Mutations in a nanobody against HypC

The target was the archaeal hydrogenase assembly protein HypC: MCLAIPGKVVSIDKEKGFATVNYSGEQRKASTQLVEVKPGDYVIVQAQFIIQKIPKKEALEAIKVWQENEKK

The starting nanobody, numbered sequentially along its chain: QVQLQESGGGLVQAGGSLRLSCAASGRTSSIDLIGWFRQAPGKEREFVATVLISSGKLVYADFVKGRFTLSRDNAKNMVYLQMNSLKPEDTAVYYCGAATRQISGSYGYYEFYWGQGTQVTVSS

Here is the predicted structure of the unmutated complex.
Amino acid sequence: MCLAIPGKVVSIDKEKGFATVNYSGEQRKASTQLVEVKPGDYVIVQAQFIIQKIPKKEALEAIKVWQENEKK
Amino acid sequence: QVQLQESGGGLVQAGGSLRLSCAASGRTSSIDLIGWFRQAPGKEREFVATVLISSGKLVYADFVKGRFTLSRDNAKNMVYLQMNSLKPEDTAVYYCGAATRQISGSYGYYEFYWGQGTQVTVSS
């Protein structure tokens, strides 16, 4: 299955049911229909849906590992 | 744990219609959201139409603009997508997708299950 790096929720449009999620400066929209979130939360997105909230500590570790693999 | 099987794709002229079907089996009681997604060559998979099982709320992608209708037959674990007024831009592999609630450690999360996909090709 697809494995995505964590992103950080920047803003939420509750009326339209989506969040803006930041990935190292790139922002993407993701549906909040499955998982309730707030700005500052770290999340995993699949198929344009937020599928999981990740504790900040774990999210930052995962992002760091991804960034180290990017240098290869 | 969840198996999804799509059918109903094919080749159709612009302006035409197709009806896609998705049969769900396995641990279907764990499905919280089910619907249709599509992926055109060179593009990311995007949602088309979904229903949240708990509320029955239907959500359609903006590009649908009333042309597609998602419906369910809960007794048969079937989900349908009626696609009308098809355009060449609708050409893609269409996937049935289901989000199932999972439990792992201290946190719940969702996992998507996918069918094999069904090709829809709209010629001008």
């Amino acid at each position: 299955m697809c494995l995505a790096i964590p992103g950080k929720v920047v803003s939420i449009d509750k009326e339209k049911g989506f969040a803006t999620v930041n990935y190292s400066g790139e922002q993407r929209k993701a549906s909040t229909q499955l998982v309730e979130v707030k700005p500052g939360d770290y999340v995993i997105v699949q198929a344009q849906f937020i599928i999981q909230k990740i504790p900040k500590k774990e999210a930052l570790e995962a992002i760091k590992v991804w960034q180290e693999n990017e240098k290869k | 744990q969840v198996q999804l099987q799509e059918s109903g794709g094919g080749l159709v002229q612009a302006g035409g219609s197709l009806r896609l079907s998705c049969a769900a089996s396995g641990r279907t009681s764990s499905i919280d959201l089910i619907g249709w997604f599509r992926q055109a060559p060179g593009k990311e998979r995007e949602f088309v139409a979904t229903v949240l099982i708990s509320s029955g709320k239907l959500v359609y992608a903006d590009f649908v603009k009333g042309r597609f209708t998602l419906s369910r037959d809960n007794a048969k674990n079937m989900v349908y997508l009626q696609m009308n007024s098809l355009k060449p831009e609708d050409t893609a592999v269409y996937y049935c997708g289901a989000a199932t609630r999972q439990i792992s450690g201290s946190y719940g999360y969702y996992e998507f299950y996918w069918g094999q996909g069904t090709q829809v090709t709209v010629s001008s």

Nothing was measured: all structures and binding effects were computed.

1. The binder with leucine 33 to tyrosine, tyrosine 109 to phenylalanine and tyrosine 110 to arginine was a far weaker predicted hit than the reference, the starting design. It could not be placed reliably. Binder Leu33 (CDR1) had packed against target Leu34 and Phe49, and Tyr109 (CDR3) against target Gln52. Neighbouring Tyr110 had covered target Leu34, Val35 and Ile51, a hydrophobic patch probably ill suited to arginine.

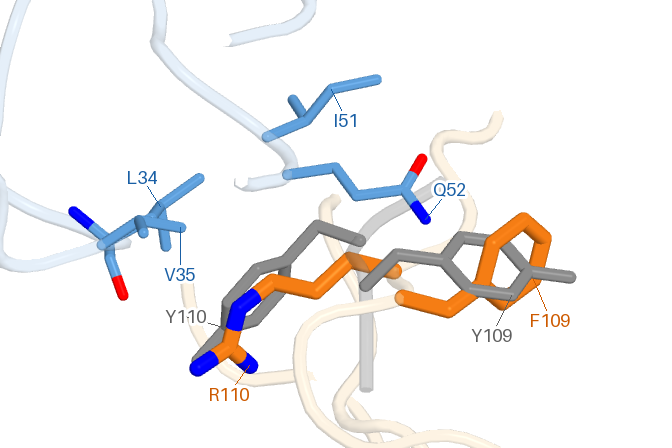
Arg110 and Phe109, overlaid on the reference pose, near target Leu34, Val35, Ile51 and Gln52, with old side chains gray, new ones orange and target residues blue. These views use one predicted model apiece and draw its polar contacts as dashes; a bond that most other predictions lack is treated as absent in the text.

2. The variant with threonine 50 to leucine, tyrosine 107 to tryptophan and glutamate 111 to arginine was predicted to lower affinity sharply. Its pose was uncertain. Binder Thr50 (CDR2) had rested on target Phe49, and Tyr107 (CDR3) on target Pro55, so larger replacements may have crowded the interface. Binder Glu111 had no persistent target contact.

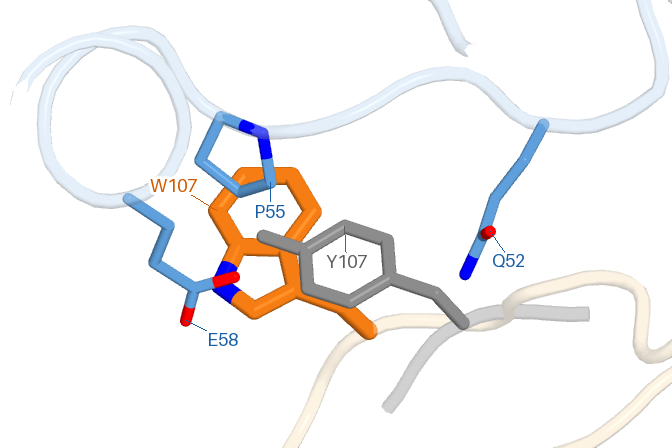
Tyrosine 107 to tryptophan, with target Gln52, Pro55 and Glu58.

3. When we introduced tyrosine 107 to leucine, glutamate 111 to lysine and phenylalanine 112 to histidine, modelled binding became much looser. No dependable pose emerged. Binder Phe112 (CDR3) had packed against target Gln46, Phe49 and Ile51, a largely nonpolar surface that histidine might cover less well.

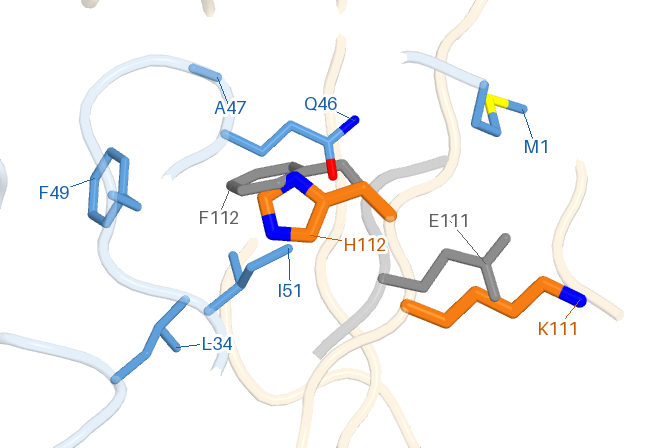
His112 and Lys111, overlaid on the reference pose, with target Gln46, Phe49 and Ile51.

4. The binder with leucine 52 to arginine, glutamate 111 to methionine and phenylalanine 112 to histidine was a much weaker computed hit, with no settled placement. Binder Leu52 (CDR2) had only grazed target Gln33 and Leu34. Replacing Phe112 disturbed more extensive packing, although its share of the loss was not isolated.

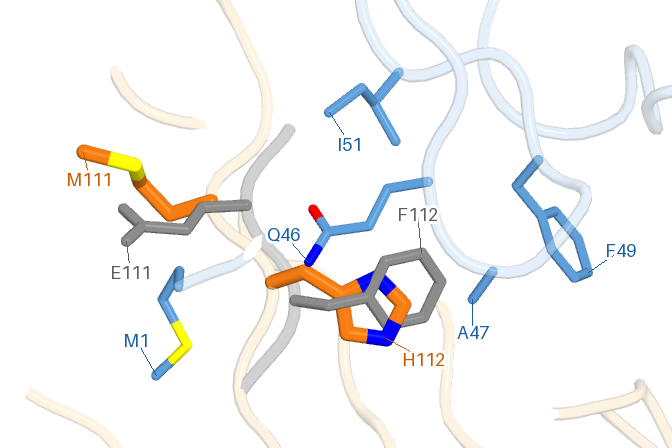
His112 and Met111, overlaid on the reference pose, with target Ala47, Phe49 and Ile51.

5. The variant with leucine 33 to glutamine, glycine 108 to arginine and tyrosine 109 to arginine was predicted to be strongly affinity-lowering. Its binding mode was unresolved. Glutamine put a polar group where leucine had met target Leu34 and Phe49, a plausible cost, while both arginines replaced CDR3 residues bordering target Gln52.

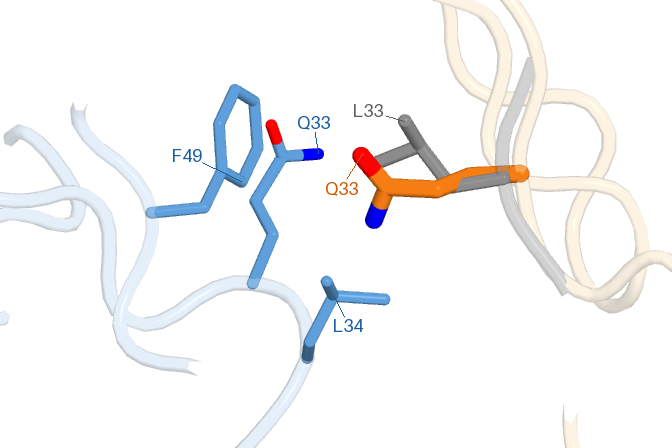
Leucine 33 to glutamine, overlaid on the reference pose, with target Gln33, Leu34 and Phe49.

6. Introducing threonine 50 to aspartate, tyrosine 110 to asparagine and phenylalanine 112 to methionine gave looser predicted binding. Binder Asp50 traded packing on target Phe49 for a hydrogen bond to target Gln33. Asn110 kept the backbone-to-backbone hydrogen bond with target Ile51 and added another to that backbone, but lost target Val35. Met112 lost target Phe49. The new polar contacts apparently did not repay the missing hydrophobic packing.

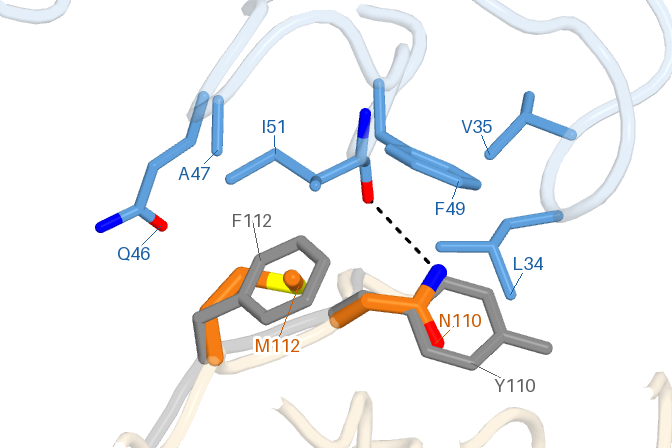
Asn110 and Met112 with target Leu34, Val35, Phe49 and Ile51.

7. The binder with leucine 33 to glutamate, tyrosine 109 to methionine and tyrosine 110 to tryptophan was a far weaker predicted hit. Its pose could not be trusted. Burying a charge beside target Leu34 and Phe49 would be costly, and tryptophan may have been too bulky for Tyr110's site.

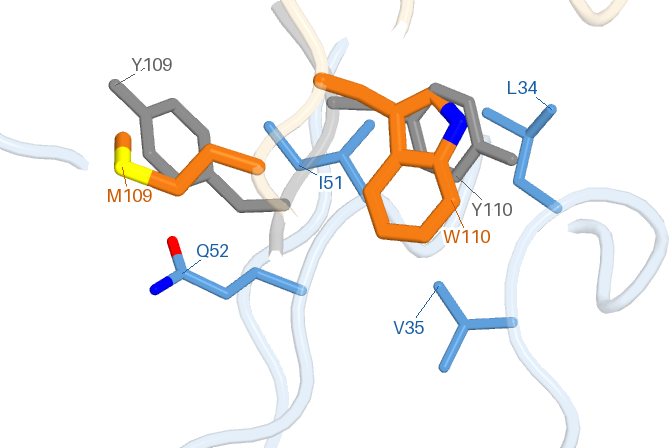
Trp110 and Met109 with target Leu34, Val35, Ile51 and Gln52.

8. The variant with tyrosine 109 to leucine, glutamate 111 to arginine and phenylalanine 112 to tyrosine was computed to reduce affinity greatly. No clear pose was found. Tyr112 kept the ring that had met target Phe49 and Ile51, so its added hydroxyl, the neighbouring charge reversal or the change facing target Gln52 could each have contributed.

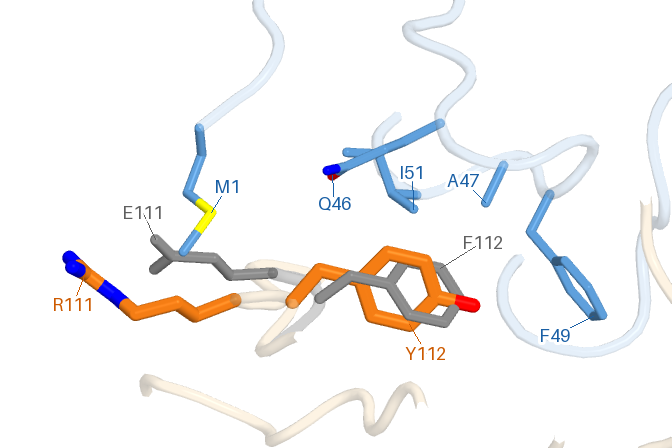
Tyr112 and Arg111, overlaid on the reference pose, with target Gln46, Phe49 and Ile51.

9. With tyrosine 109 to methionine and tyrosine 110 to phenylalanine, we saw much looser modelled binding and no reliable placement. Methionine removed the ring lying against target Gln52, while phenylalanine removed only a hydroxyl. The earlier contacts did not explain so large a drop.

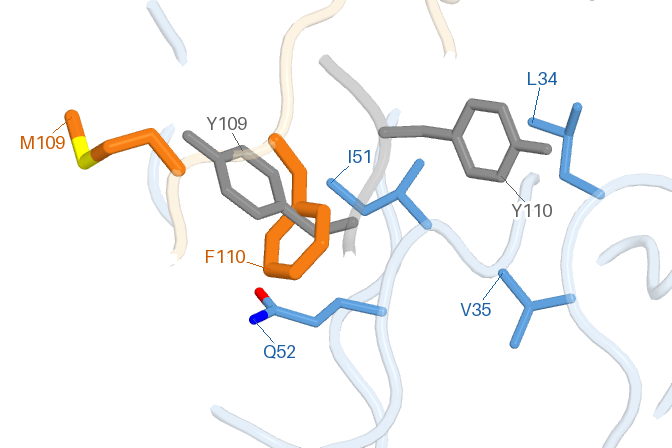
Phe110 and Met109, overlaid on the reference pose, with target Leu34, Val35, Ile51 and Gln52.

10. The binder with tyrosine 109 to serine and phenylalanine 112 to glutamine was a much weaker predicted hit. Its position on the target was uncertain. Both rings gave way to polar side chains, and glutamine was probably a poor partner for target Phe49 and Ile51.

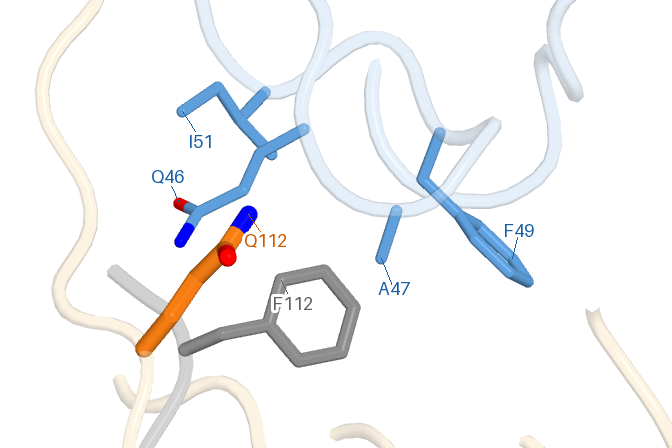
Phenylalanine 112 to glutamine, overlaid on the reference pose, with target Gln46, Phe49 and Ile51.

11. The variant with leucine 33 to glutamate and threonine 50 to serine was predicted to be severely affinity-lowering, and lacked a credible pose. Both original residues had packed on target Phe49. Adding a charge and removing a methyl group may have weakened that nonpolar cover.

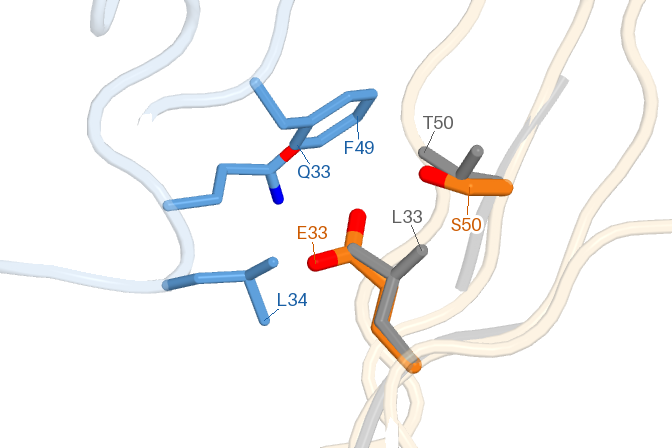
Glu33 and Ser50, overlaid on the reference pose, with target Gln33, Leu34 and Phe49.

12. When we introduced tyrosine 107 to arginine and tyrosine 109 to asparagine, predicted binding became tighter. Binder Arg107 gave up target Pro55 without finding a lasting partner, and Asn109 only brushed target Ile51 and Gln52. These contacts did not explain the gain, but showed that neither tyrosine was indispensable. Both mutations were carried into the new reference.

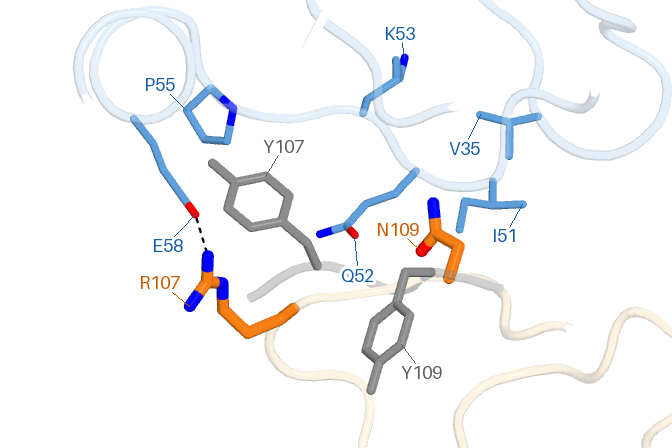
Asn109 and Arg107 with target Ile51, Gln52, Pro55 and Glu58.

13. The binder with leucine 33 to alanine, isoleucine 34 to methionine and leucine 52 to valine was a far weaker computed hit than the new reference. Its pose was unresolved. Binder Leu33 had packed against target Gln33, Leu34 and Phe49, a space alanine was probably too short to fill. Binder Ile34 and Leu52 had made little or no target contact.

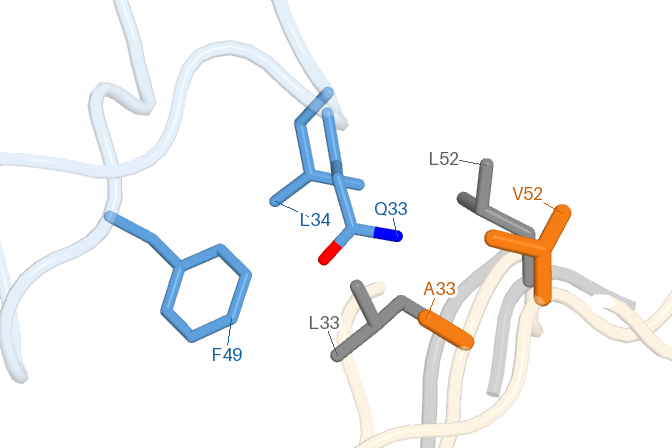
Ala33 and Val52, overlaid on the reference pose, with target Gln33, Leu34 and Phe49.

14. The variant with glycine 108 to threonine and phenylalanine 112 to glutamine was predicted to lower affinity steeply, with no dependable placement. Binder Gly108 had merely skimmed target Gln52, though threonine could have restricted the loop. Gln112 again removed the ring from target Phe49 and Ile51.

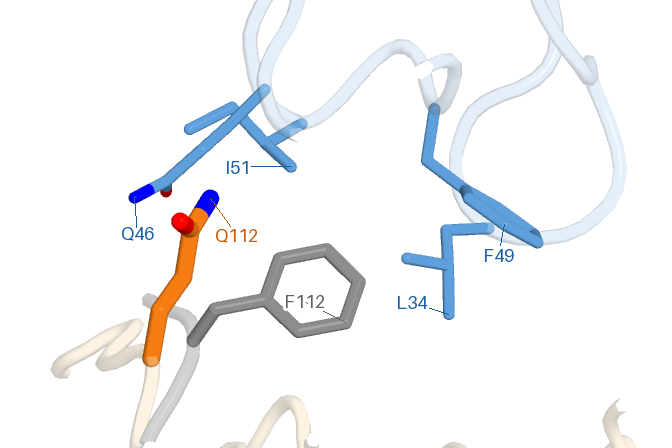
Phenylalanine 112 to glutamine, overlaid on the reference pose, with target Leu34, Phe49 and Ile51.

15. Introducing aspartate 32 to leucine, leucine 33 to isoleucine and arginine 107 to tyrosine made modelled binding much looser and the pose uncertain. Binder Asp32 had lightly touched target Leu34, and Arg107 had no regular partner. Isoleucine preserved hydrophobicity at position 33, so shape may have mattered there, but the other mutations prevented attribution.

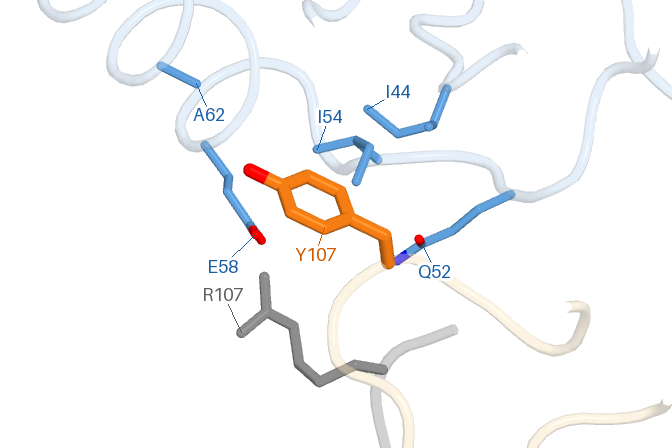
Arginine 107 to tyrosine, overlaid on the reference pose, with target Gln52, Ile54 and Glu58.

16. The binder with arginine 107 to glycine and tyrosine 110 to leucine was a far weaker predicted hit, without a convincing pose. Leucine may have covered target Leu34, Val35 and Ile51 less fully than a ring, and glycine may have loosened CDR3.

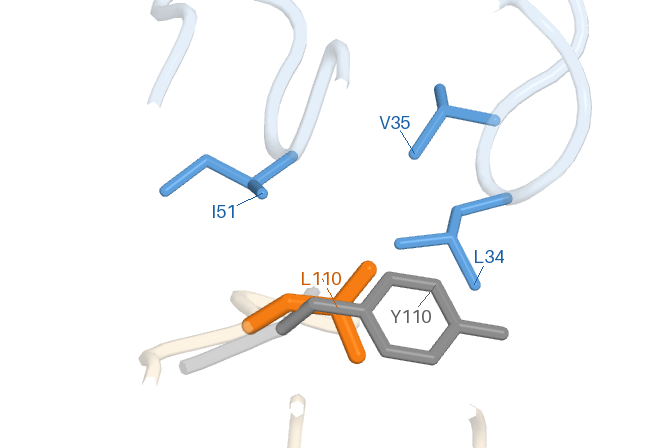
Tyrosine 110 to leucine, with target Leu34, Val35 and Ile51.

17. The variant with glycine 108 to glutamate, asparagine 109 to tyrosine and tyrosine 110 to phenylalanine was predicted to be affinity-enhancing. Binder Tyr109 restored packing on target Gln52, which Glu108 only grazed. Phe110 kept the packing on target Leu34, Val35 and Ile51 and the backbone bond to Ile51. Phe110 had also appeared in variant 9, so its value apparently depended on its neighbours. All three mutations were kept.

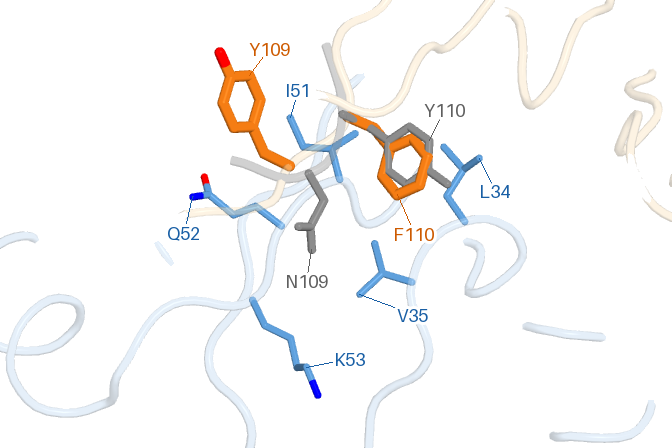
Phe110 and Tyr109 with target Leu34, Val35, Ile51 and Gln52.

Variant 17 was the best overall, with far better predicted binding than the start and a moderately confident interface. Its net mutations were tyrosine 107 to arginine, glycine 108 to glutamate and tyrosine 110 to phenylalanine: QVQLQESGGGLVQAGGSLRLSCAASGRTSSIDLIGWFRQAPGKEREFVATVLISSGKLVYADFVKGRFTLSRDNAKNMVYLQMNSLKPEDTAVYYCGAATRQISGSREYFEFYWGQGTQVTVSS

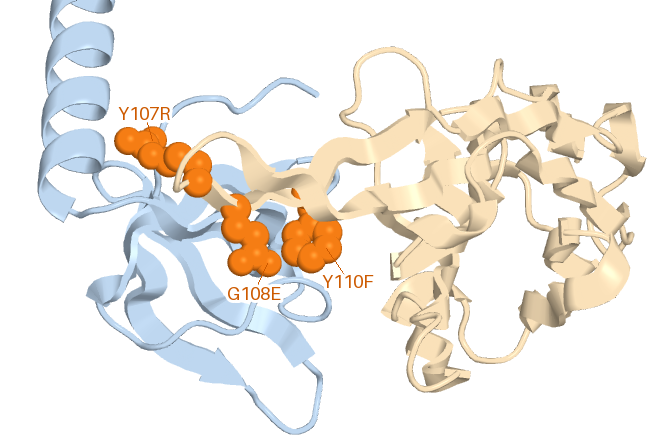
The final complex, target pale blue and binder pale orange, with side chains differing from the start as orange spheres.

No mutation was tested alone, so the advice rests on combinations. The predictions favored hydrophobic cover of target Leu34, Val35, Phe49 and Ile51, supplied chiefly by binder Leu33, Phe112 and a six-membered ring at 110, whose backbone bonded to Ile51. Small Thr50 packed on target Phe49 and finally also hydrogen-bonded to target Gln33. Framework Phe37, Phe47 and Trp114, never varied, together covered target Phe18, Ala47 and Phe49.

Charge was accommodated around this patch: in the final model, binder Glu44 and Arg107 formed salt bridges with target Arg28 and Glu58, respectively. Position 109, facing target Gln52, accepted tyrosine or asparagine in improved designs.

The predictions argued against trading nonpolar packing for polar or charged groups. Every variant replacing binder Leu33, Thr50, Phe112 or Glu111 fared worse, although Glu111 had no steady target contact to explain it.